The surface this antibody Fv covers is a largely helical face of the Myb-like domain of human Myb/SANT-like DNA-binding domain-containing protein 1, where charged side chains lie among methionines and aromatic rings.

Target: RNWTDAEMRGLMLVWEEFFDELKQTKRNAKVYEKMASKLFEMTGERRLGEEIKIKITNMTFQYRKLKCMTDSESAPPDWPYYLAID

Starting Fv: VH: QVQLVQSGAEVKKPGASVKVSCKASGYTFINYEMNWVRQATGQGLEWMGWMLPIFGTTGYAQKFQGRVTMTRNTSISTAYMELSSLRSEDTAVYYCARIPGFPFSSEGFAMDVWGQGTTVTVSS VL: QSVLTQPPSVSAAPGQKVTISCSGSSSNIGRLSVYWYQQLPGTAPKLLIYSNNKRLSGIPDRFSGSKSGTSATLGITGLQTGDEADYYCGTLDVSLRLSTVFGGGTKLTVL

In silico complex, binder last:
Amino acid sequence: RNWTDAEMRGLMLVWEEFFDELKQTKRNAKVYEKMASKLFEMTGERRLGEEIKIKITNMTFQYRKLKCMTDSESAPPDWPYYLAID
Amino acid sequence: QVQLVQSGAEVKKPGASVKVSCKASGYTFINYEMNWVRQATGQGLEWMGWMLPIFGTTGYAQKFQGRVTMTRNTSISTAYMELSSLRSEDTAVYYCARIPGFPFSSEGFAMDVWGQGTTVTVSS
Amino acid sequence: QSVLTQPPSVSAAPGQKVTISCSGSSSNIGRLSVYWYQQLPGTAPKLLIYSNNKRLSGIPDRFSGSKSGTSATLGITGLQTGDEADYYCGTLDVSLRLSTVFGGGTKLTVL
């Protein structure tokens, strides 16, 4: 059940749109359900809100690993803060 | 300062391949999506595809499926676009361009910083 | 043919105003944000407008964007000779697996 290129682009749009709501919402299962619905509108691919949460969590974990392994350049602040996932 | 610097002009014969490099500096390379866009002389912009440096994930425009490969080397903050089976209609300026903020796509996938362009000429 | 339709050219005198239209469909502009680029002769494109109507930092407020239905418009007031360039709209298209699509470009001449 790999994520298609369209789903990946759609996920980035949906994640950006709901970023603040996810950050501000303690029990966020309904936010992920809204994100899955929006992703379906863009891609035609149905995903559960839990699948969205898992994908984002895995990507955030991989980001943190890769960032620790690469040299830090003198650059502006990184990629926005990864959400507190439950 | 944020900058994308591309490799130099290439002259190729039909049937050959070309690989254009795009070196990023002044920002965290794995935080931004990289796109490739080409422009034939006197013509408009033509999107070729995107690549996420963090994972190496790609999506290609249908026209280029099977002929294009977009890759990166994160240790030197460099993206690559390789186009094979070149024809005269592939003669164009090839640009790399970033989209701000992984995971943020900057609503509408706007490309905020562009490389200077690489001219590829395909002729007999 | 471009997925997004722009007039091939527009012109006006210095100090005047022009608008550049970008016509799409429900699979692109009707659903997704529009952005605008300026390409000065011999240079790479430069982002002007994103999210339909937001100016990138450093872009003068005489550049504006708007969107209605399946169409978008770039407005430029107080025209200067340095504005003479090609202008492109762009967005994503859900029917093309969220690929990026551009308009064909509009050449602005300032006379």

All structures and binding effects here are computed, and none has been checked by experiment. Binder residues carry H: or L: for the heavy or light chain, each numbered sequentially; target residues have no prefix.

Initially, H:E33 forms a salt bridge with R9, while H:N35, H:W50, H:F109, L:L98 and L:T100 gather around the same arginine. CDR-H2 rests against M59, Q62 and Y63, and CDR-H3 spreads over M12, E16, F19 and W79. Each mutant is compared with the parent sequence, the best design so far, which is replaced only when a mutant improves on it.

R to G at position L:97 removes a CDR-L3 side chain that pairs with D5. In this mutant, predicted recognition of the target is poorer. Glycine merely grazes A6, and the uncompensated loss of the salt bridge is the likely cost.

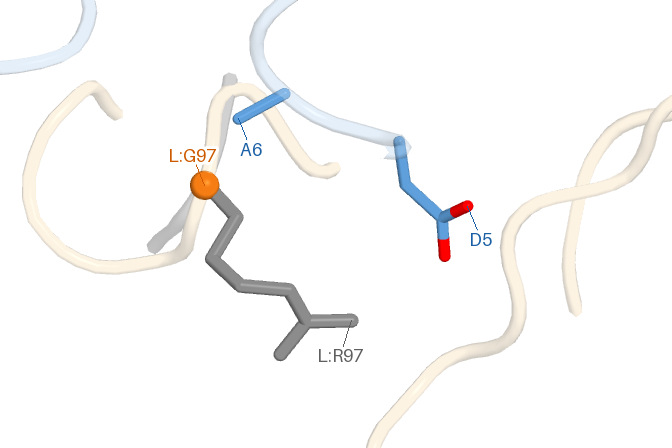
R to G at L:97 beside D5 and A6, with the old side chain gray, the new one orange and target residues blue. The close-ups each come from a single predicted structure, whose polar contacts are dashed; some don't hold up in repeat predictions, and the text doesn't count them.

N to H at position H:31 alters a CDR-H1 residue that hydrogen-bonds to Y63 and D78 and lies against Y63 and W79. It comes with P to R at H:100 and L to P at L:56, both out of steady contact. Modeled binding is flat against the parent sequence. The pose shifts, but histidine keeps both hydrogen bonds, apparently standing in for the amide.

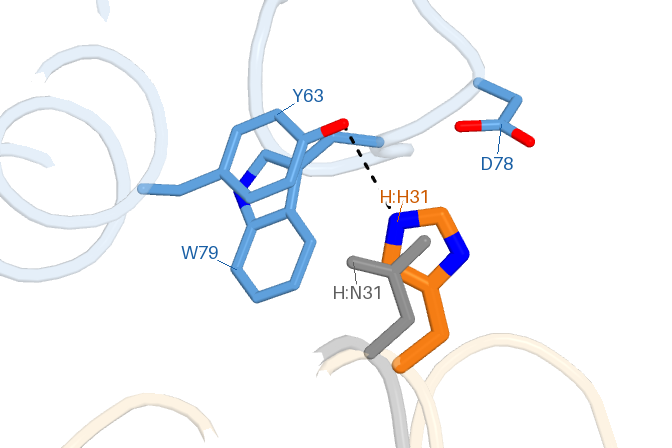
N to H at H:31, with Y63, D78 and W79.

S to N at position H:105, at the edge of E16, joins V to I at L:94, on M42, and R to G at L:97, the partner of D5. The binder ends up with weaker predicted binding. H:N105 bonds to E16 through its backbone and L:I94 only brushes M42. The missing D5 salt bridge may again contribute.

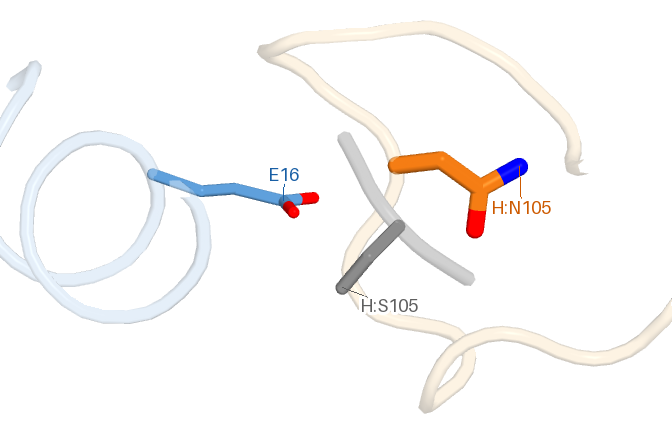
S to N at H:105 near E16, the old binder overlaid on the new pose.

Within CDR-H3, P to R at position H:100, S to N at H:105 and E to L at H:107 replace residues that at most skim E16. Computed recognition is intact. None of the replacements holds a steady contact, which probably explains the tolerance.

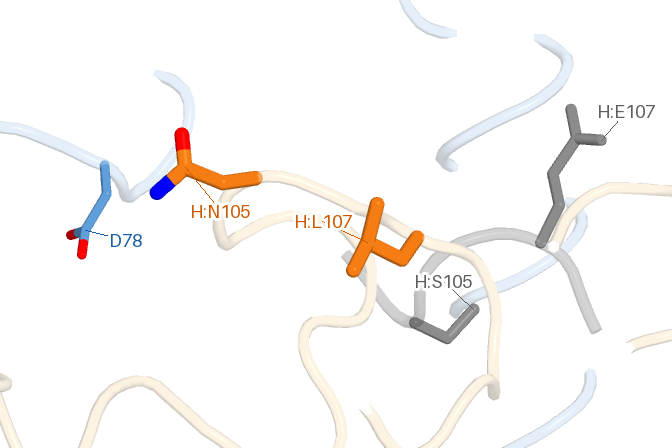
S to N at H:105 and E to L at H:107, overlaid on the new pose, with D78.

P to L at position H:103, R to Y at L:31 and T to D at L:100 change residues touching W79, the E41 backbone and R9, respectively. Predicted binding is down. Leucine reaches W15, E16, F19 and P80, tyrosine engages E41 and M42, and aspartate pairs with R9. Losses elsewhere may outweigh these gains, as H:N31 leaves Y63 and H:F55 leaves Q62.

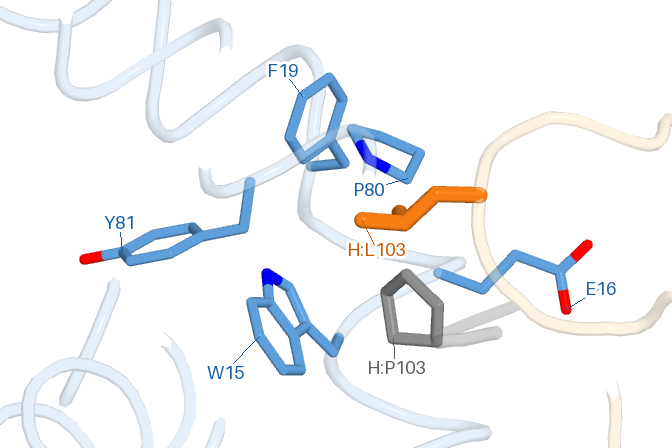
P to L at H:103, overlaid on the new pose, with W15, E16, F19 and P80.

N to I at position H:31 removes the amide that bonds to Y63 and D78. The binder is expected to bind about as well as before. Isoleucine lies against Y63, P76 and W79, and nearby CDR-H1 backbone bonds to S74, plausibly offsetting the lost polar contacts.

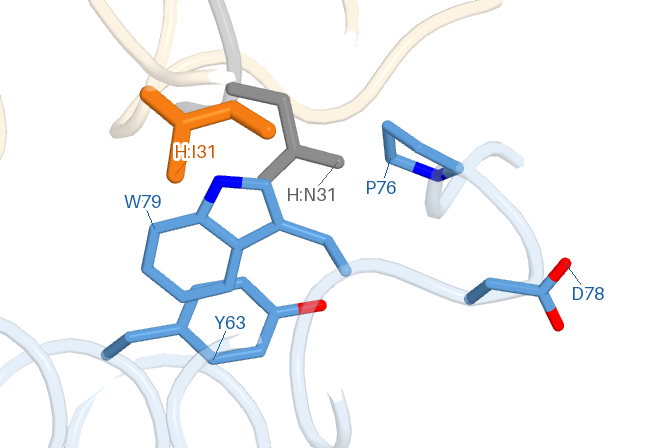
N to I at H:31, with Y63, P76, D78 and W79.

F to Y at position H:104 adds a hydroxyl to the CDR-H3 ring covering E16, F19 and P80. In this mutant, modeled recognition is preserved. Tyrosine moves to D78 and W79, hydrogen-bonding to the latter, in what seems an even exchange.

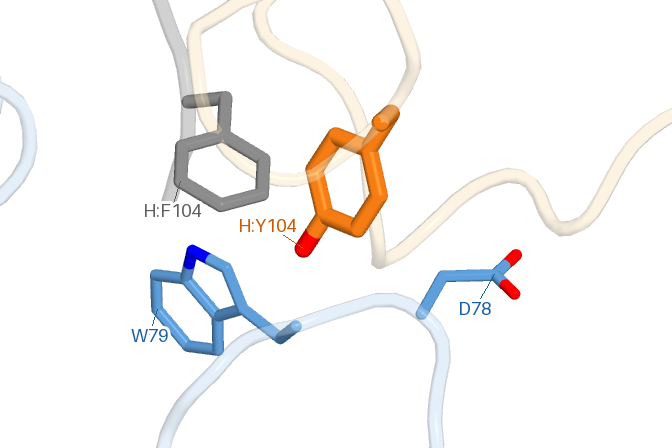
F to Y at H:104, overlaid on the new pose, with D78 and W79.

P to T at position H:53 and L to P at L:56, neither in steady contact, accompany V to I at L:94, on M42. Predicted binding is up, and this mutant becomes the parent sequence. Isoleucine stays on M42, while H:F102 gains Y63 and L:R97 gains A6. A larger aliphatic group may suit the methionine, or CDR-H2 may relax without proline, but no mutation is isolated.

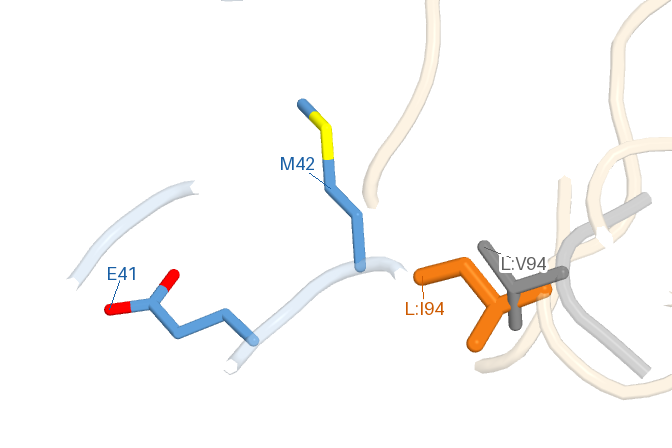
V to I at L:94, with E41 and M42.

As for E to Y at position H:107, where glutamate scarcely meets E16, computed binding ends up much as before. Tyrosine is equally peripheral, so its ring seems to find little to cover.

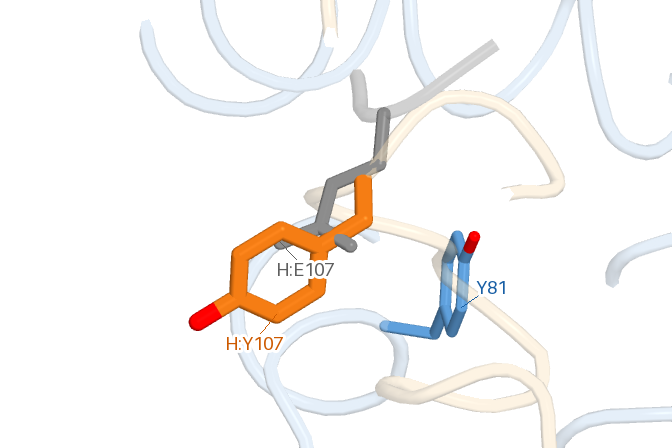
E to Y at H:107, with Y81.

T to I at position H:57, at the fringe of M8, is combined with G to K at H:101, which lacks steady contact, and R to G at L:97, which touches D5 and A6. Predicted recognition is better, and all three mutations enter the parent sequence. Isoleucine now rests on M8 and lysine on M12. Hydrocarbon packed against these methionines plausibly more than repays the lost D5 salt bridge.

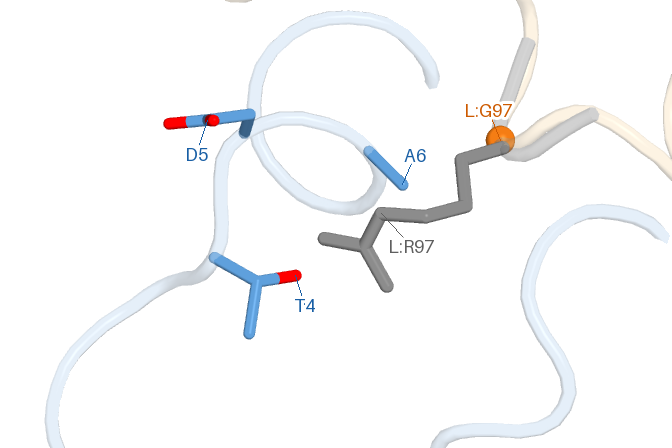
R to G at L:97, with T4, D5 and A6.

N to L at position H:31 replaces a residue that by now only brushes W79. Modeled binding is down. Leucine finds Y63 and Y82, but the pose shifts and both H:L52 and H:K101 leave M12, probably a poor trade.

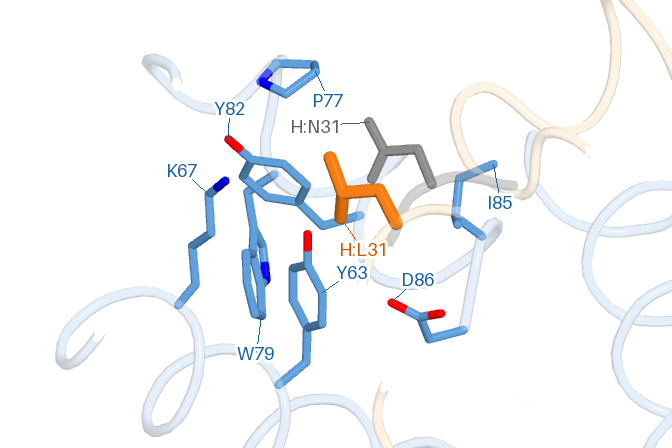
N to L at H:31, with Y63, W79, Y82 and their neighbors.

K to P at position H:101, on M12, comes with S to P at H:106 and E to L at H:107, both marginal to E16. The binder ends up with far weaker predicted binding. H:L107 engages E16, but H:P101 loses M12, and H:E33 and H:N35 release R9. Two added prolines may force CDR-H3 into a shape that disturbs the wider interface.

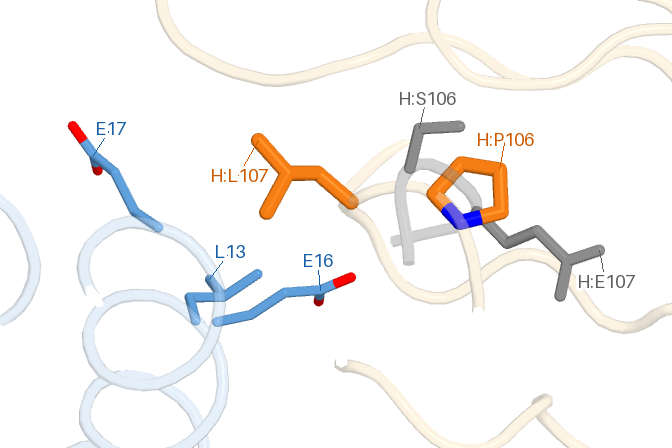
E to L at H:107 and S to P at H:106, overlaid on the new pose, with L13, E16 and E17.

K to E at position H:101 alone reverses the charge of the residue lying on M12. Computed recognition is poorer. Glutamate hardly reaches M12, and H:L52 and H:F102 lose it too. Lysine's longer chain, its positive charge, or both may matter.

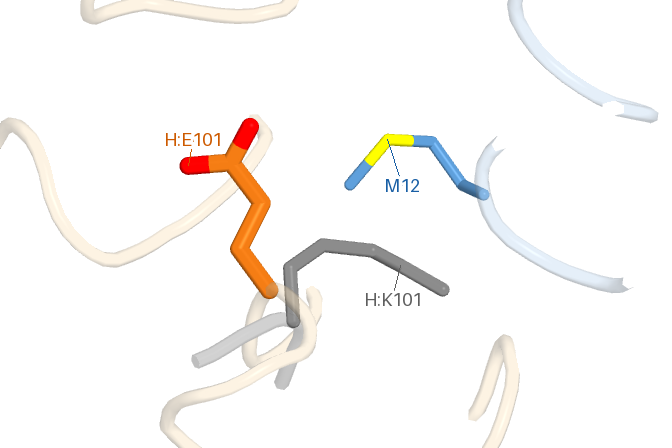
K to E at H:101, with M12.

W to R at position H:50 replaces the ring on D5, M8 and R9. With it come F to W at H:104, on M12, W15, E16 and F19, and T to Q at L:100, bonded to R9. Predicted binding falls below that of the parent sequence. In a shifted pose, H:R50 pairs with D5 but sits near the like charge of R9, L:Q100 loses contact, and H:W104 extends toward Y63 and P80. A less hospitable setting for R9 is one likely cause.

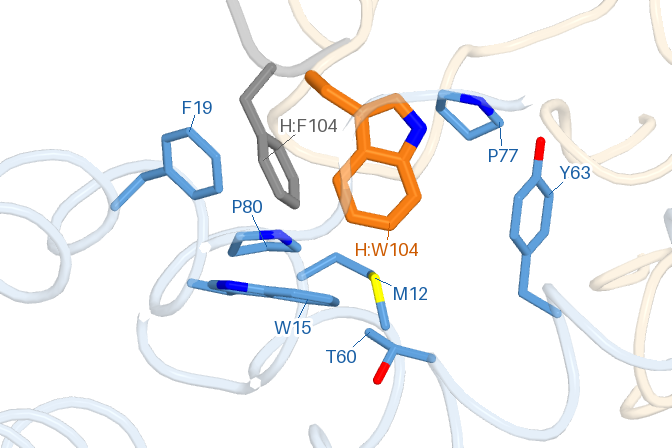
F to W at H:104, with M12, W15, F19, Y63 and P80 among the residues drawn.

As for D to G at position H:112, a CDR-H3 site with no lasting target contact, the binder is expected to bind worse. Glycine makes no contact either, yet the pose shifts, H:E33 and H:N35 lose R9, and H:E33 approaches the like-charged E16. The aspartate may support the loop's shape.

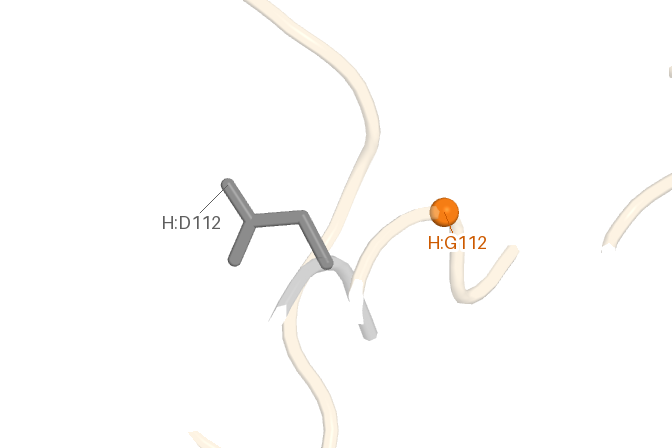
D to G at H:112, with no target residue close enough to draw.

N to L at position H:31 and S to R at H:106, which skim W79 and E16 respectively, join T to P at the noncontacting H:53. Modeled recognition is poorer. Leucine meets Y63 and P77, arginine stays peripheral, and H:K101 pairs with D78. As in the earlier H:L31 mutant, H:I30 loses Y63 and H:L52 loses M12, suggesting that leucine contributes.

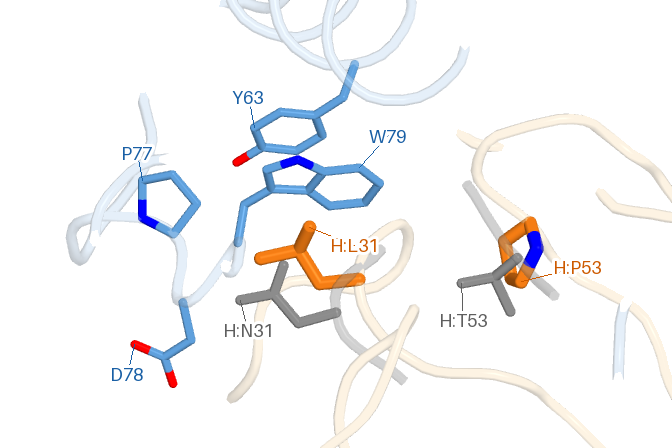
N to L at H:31 and T to P at H:53, with Y63, P77, D78 and W79.

I to T at position H:57, K to G at H:101 and I to V at L:94 restore the starting residues at sites touching M8, M12 and M42. Predicted binding is down. The pose shifts and each smaller residue only grazes its methionine, supporting a collective role for these contacts.

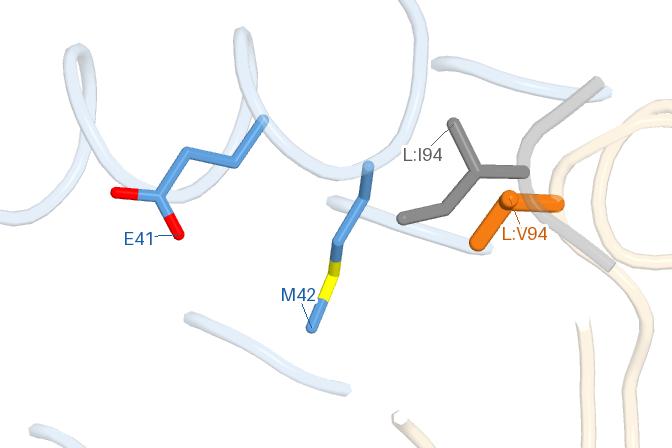
I to V at L:94, with E41 and M42.

S to N at position H:105 changes a residue whose backbone bonds to E16. The binder ends up with slightly better computed binding, and the mutation joins the parent sequence. Asparagine itself hardly touches E16, which bonds to the backbone of H:106 through H:108. The contacts offer no clear explanation for the small gain.

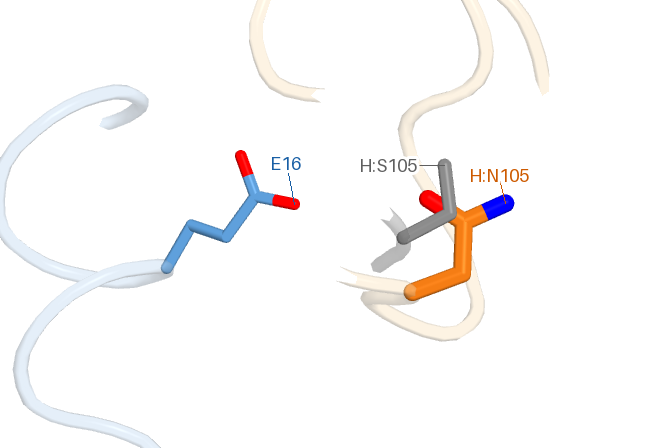
S to N at H:105, with E16.

T to P at position H:53, out of contact, accompanies E to S at H:107, backbone-bonded to E16, and G to R at L:97, just touching A6. Predicted recognition is about the same, so the parent sequence stands. Serine keeps the backbone bond and arginine regains D5 and A6, but H:I57 leaves M8, perhaps canceling the benefit.

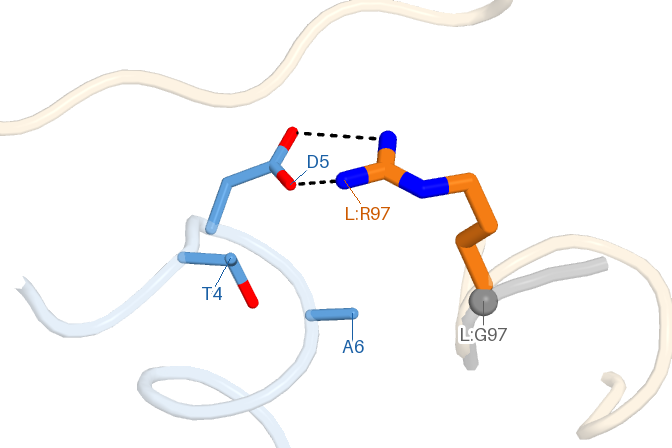
G to R at L:97, with T4, D5 and A6.

The best design overall carries H:T53, H:I57, H:K101, H:N105, L:P56, L:I94 and L:G97. It is predicted to bind far better than the starting Fv, with a confidently modeled interface.

Final Fv: VH: QVQLVQSGAEVKKPGASVKVSCKASGYTFINYEMNWVRQATGQGLEWMGWMLTIFGITGYAQKFQGRVTMTRNTSISTAYMELSSLRSEDTAVYYCARIPKFPFNSEGFAMDVWGQGTTVTVSS VL: QSVLTQPPSVSAAPGQKVTISCSGSSSNIGRLSVYWYQQLPGTAPKLLIYSNNKRPSGIPDRFSGSKSGTSATLGITGLQTGDEADYYCGTLDISLGLSTVFGGGTKLTVL

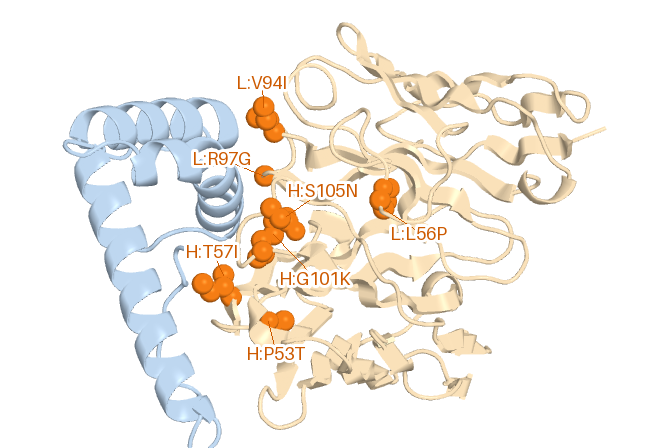
The final complex, target pale blue and binder pale orange, with side chains that differ from the start as orange spheres.

The predictions favor a binder that encloses R9 with an acid at H:33, hydrogen-bonding side chains at H:35 and L:100, and aromatic rings at H:50 and H:109. They also favor hydrocarbon against the methionines: isoleucine at H:57 for M8, lysine's long chain at H:101 and phenylalanines at H:102 and H:104 for M12, and isoleucine at L:94 for M42. Hydrophobic H:I54 and H:F55 cover the patch from M59 to L66. E16 is held by CDR-H3 backbone, which may explain why H:107 accepts varied side chains. The D5 salt bridge helps in the starting design but appears dispensable once the methionines are better covered.

The models disfavor leucine at H:31, glutamate at H:101 and glycine at H:112. On the less direct evidence of combined mutations, they also argue against prolines at H:101 and H:106, a positive charge beside R9, and smaller side chains facing the methionines. New contacts at the margins tend not to repay a loosened hold on R9 or M12.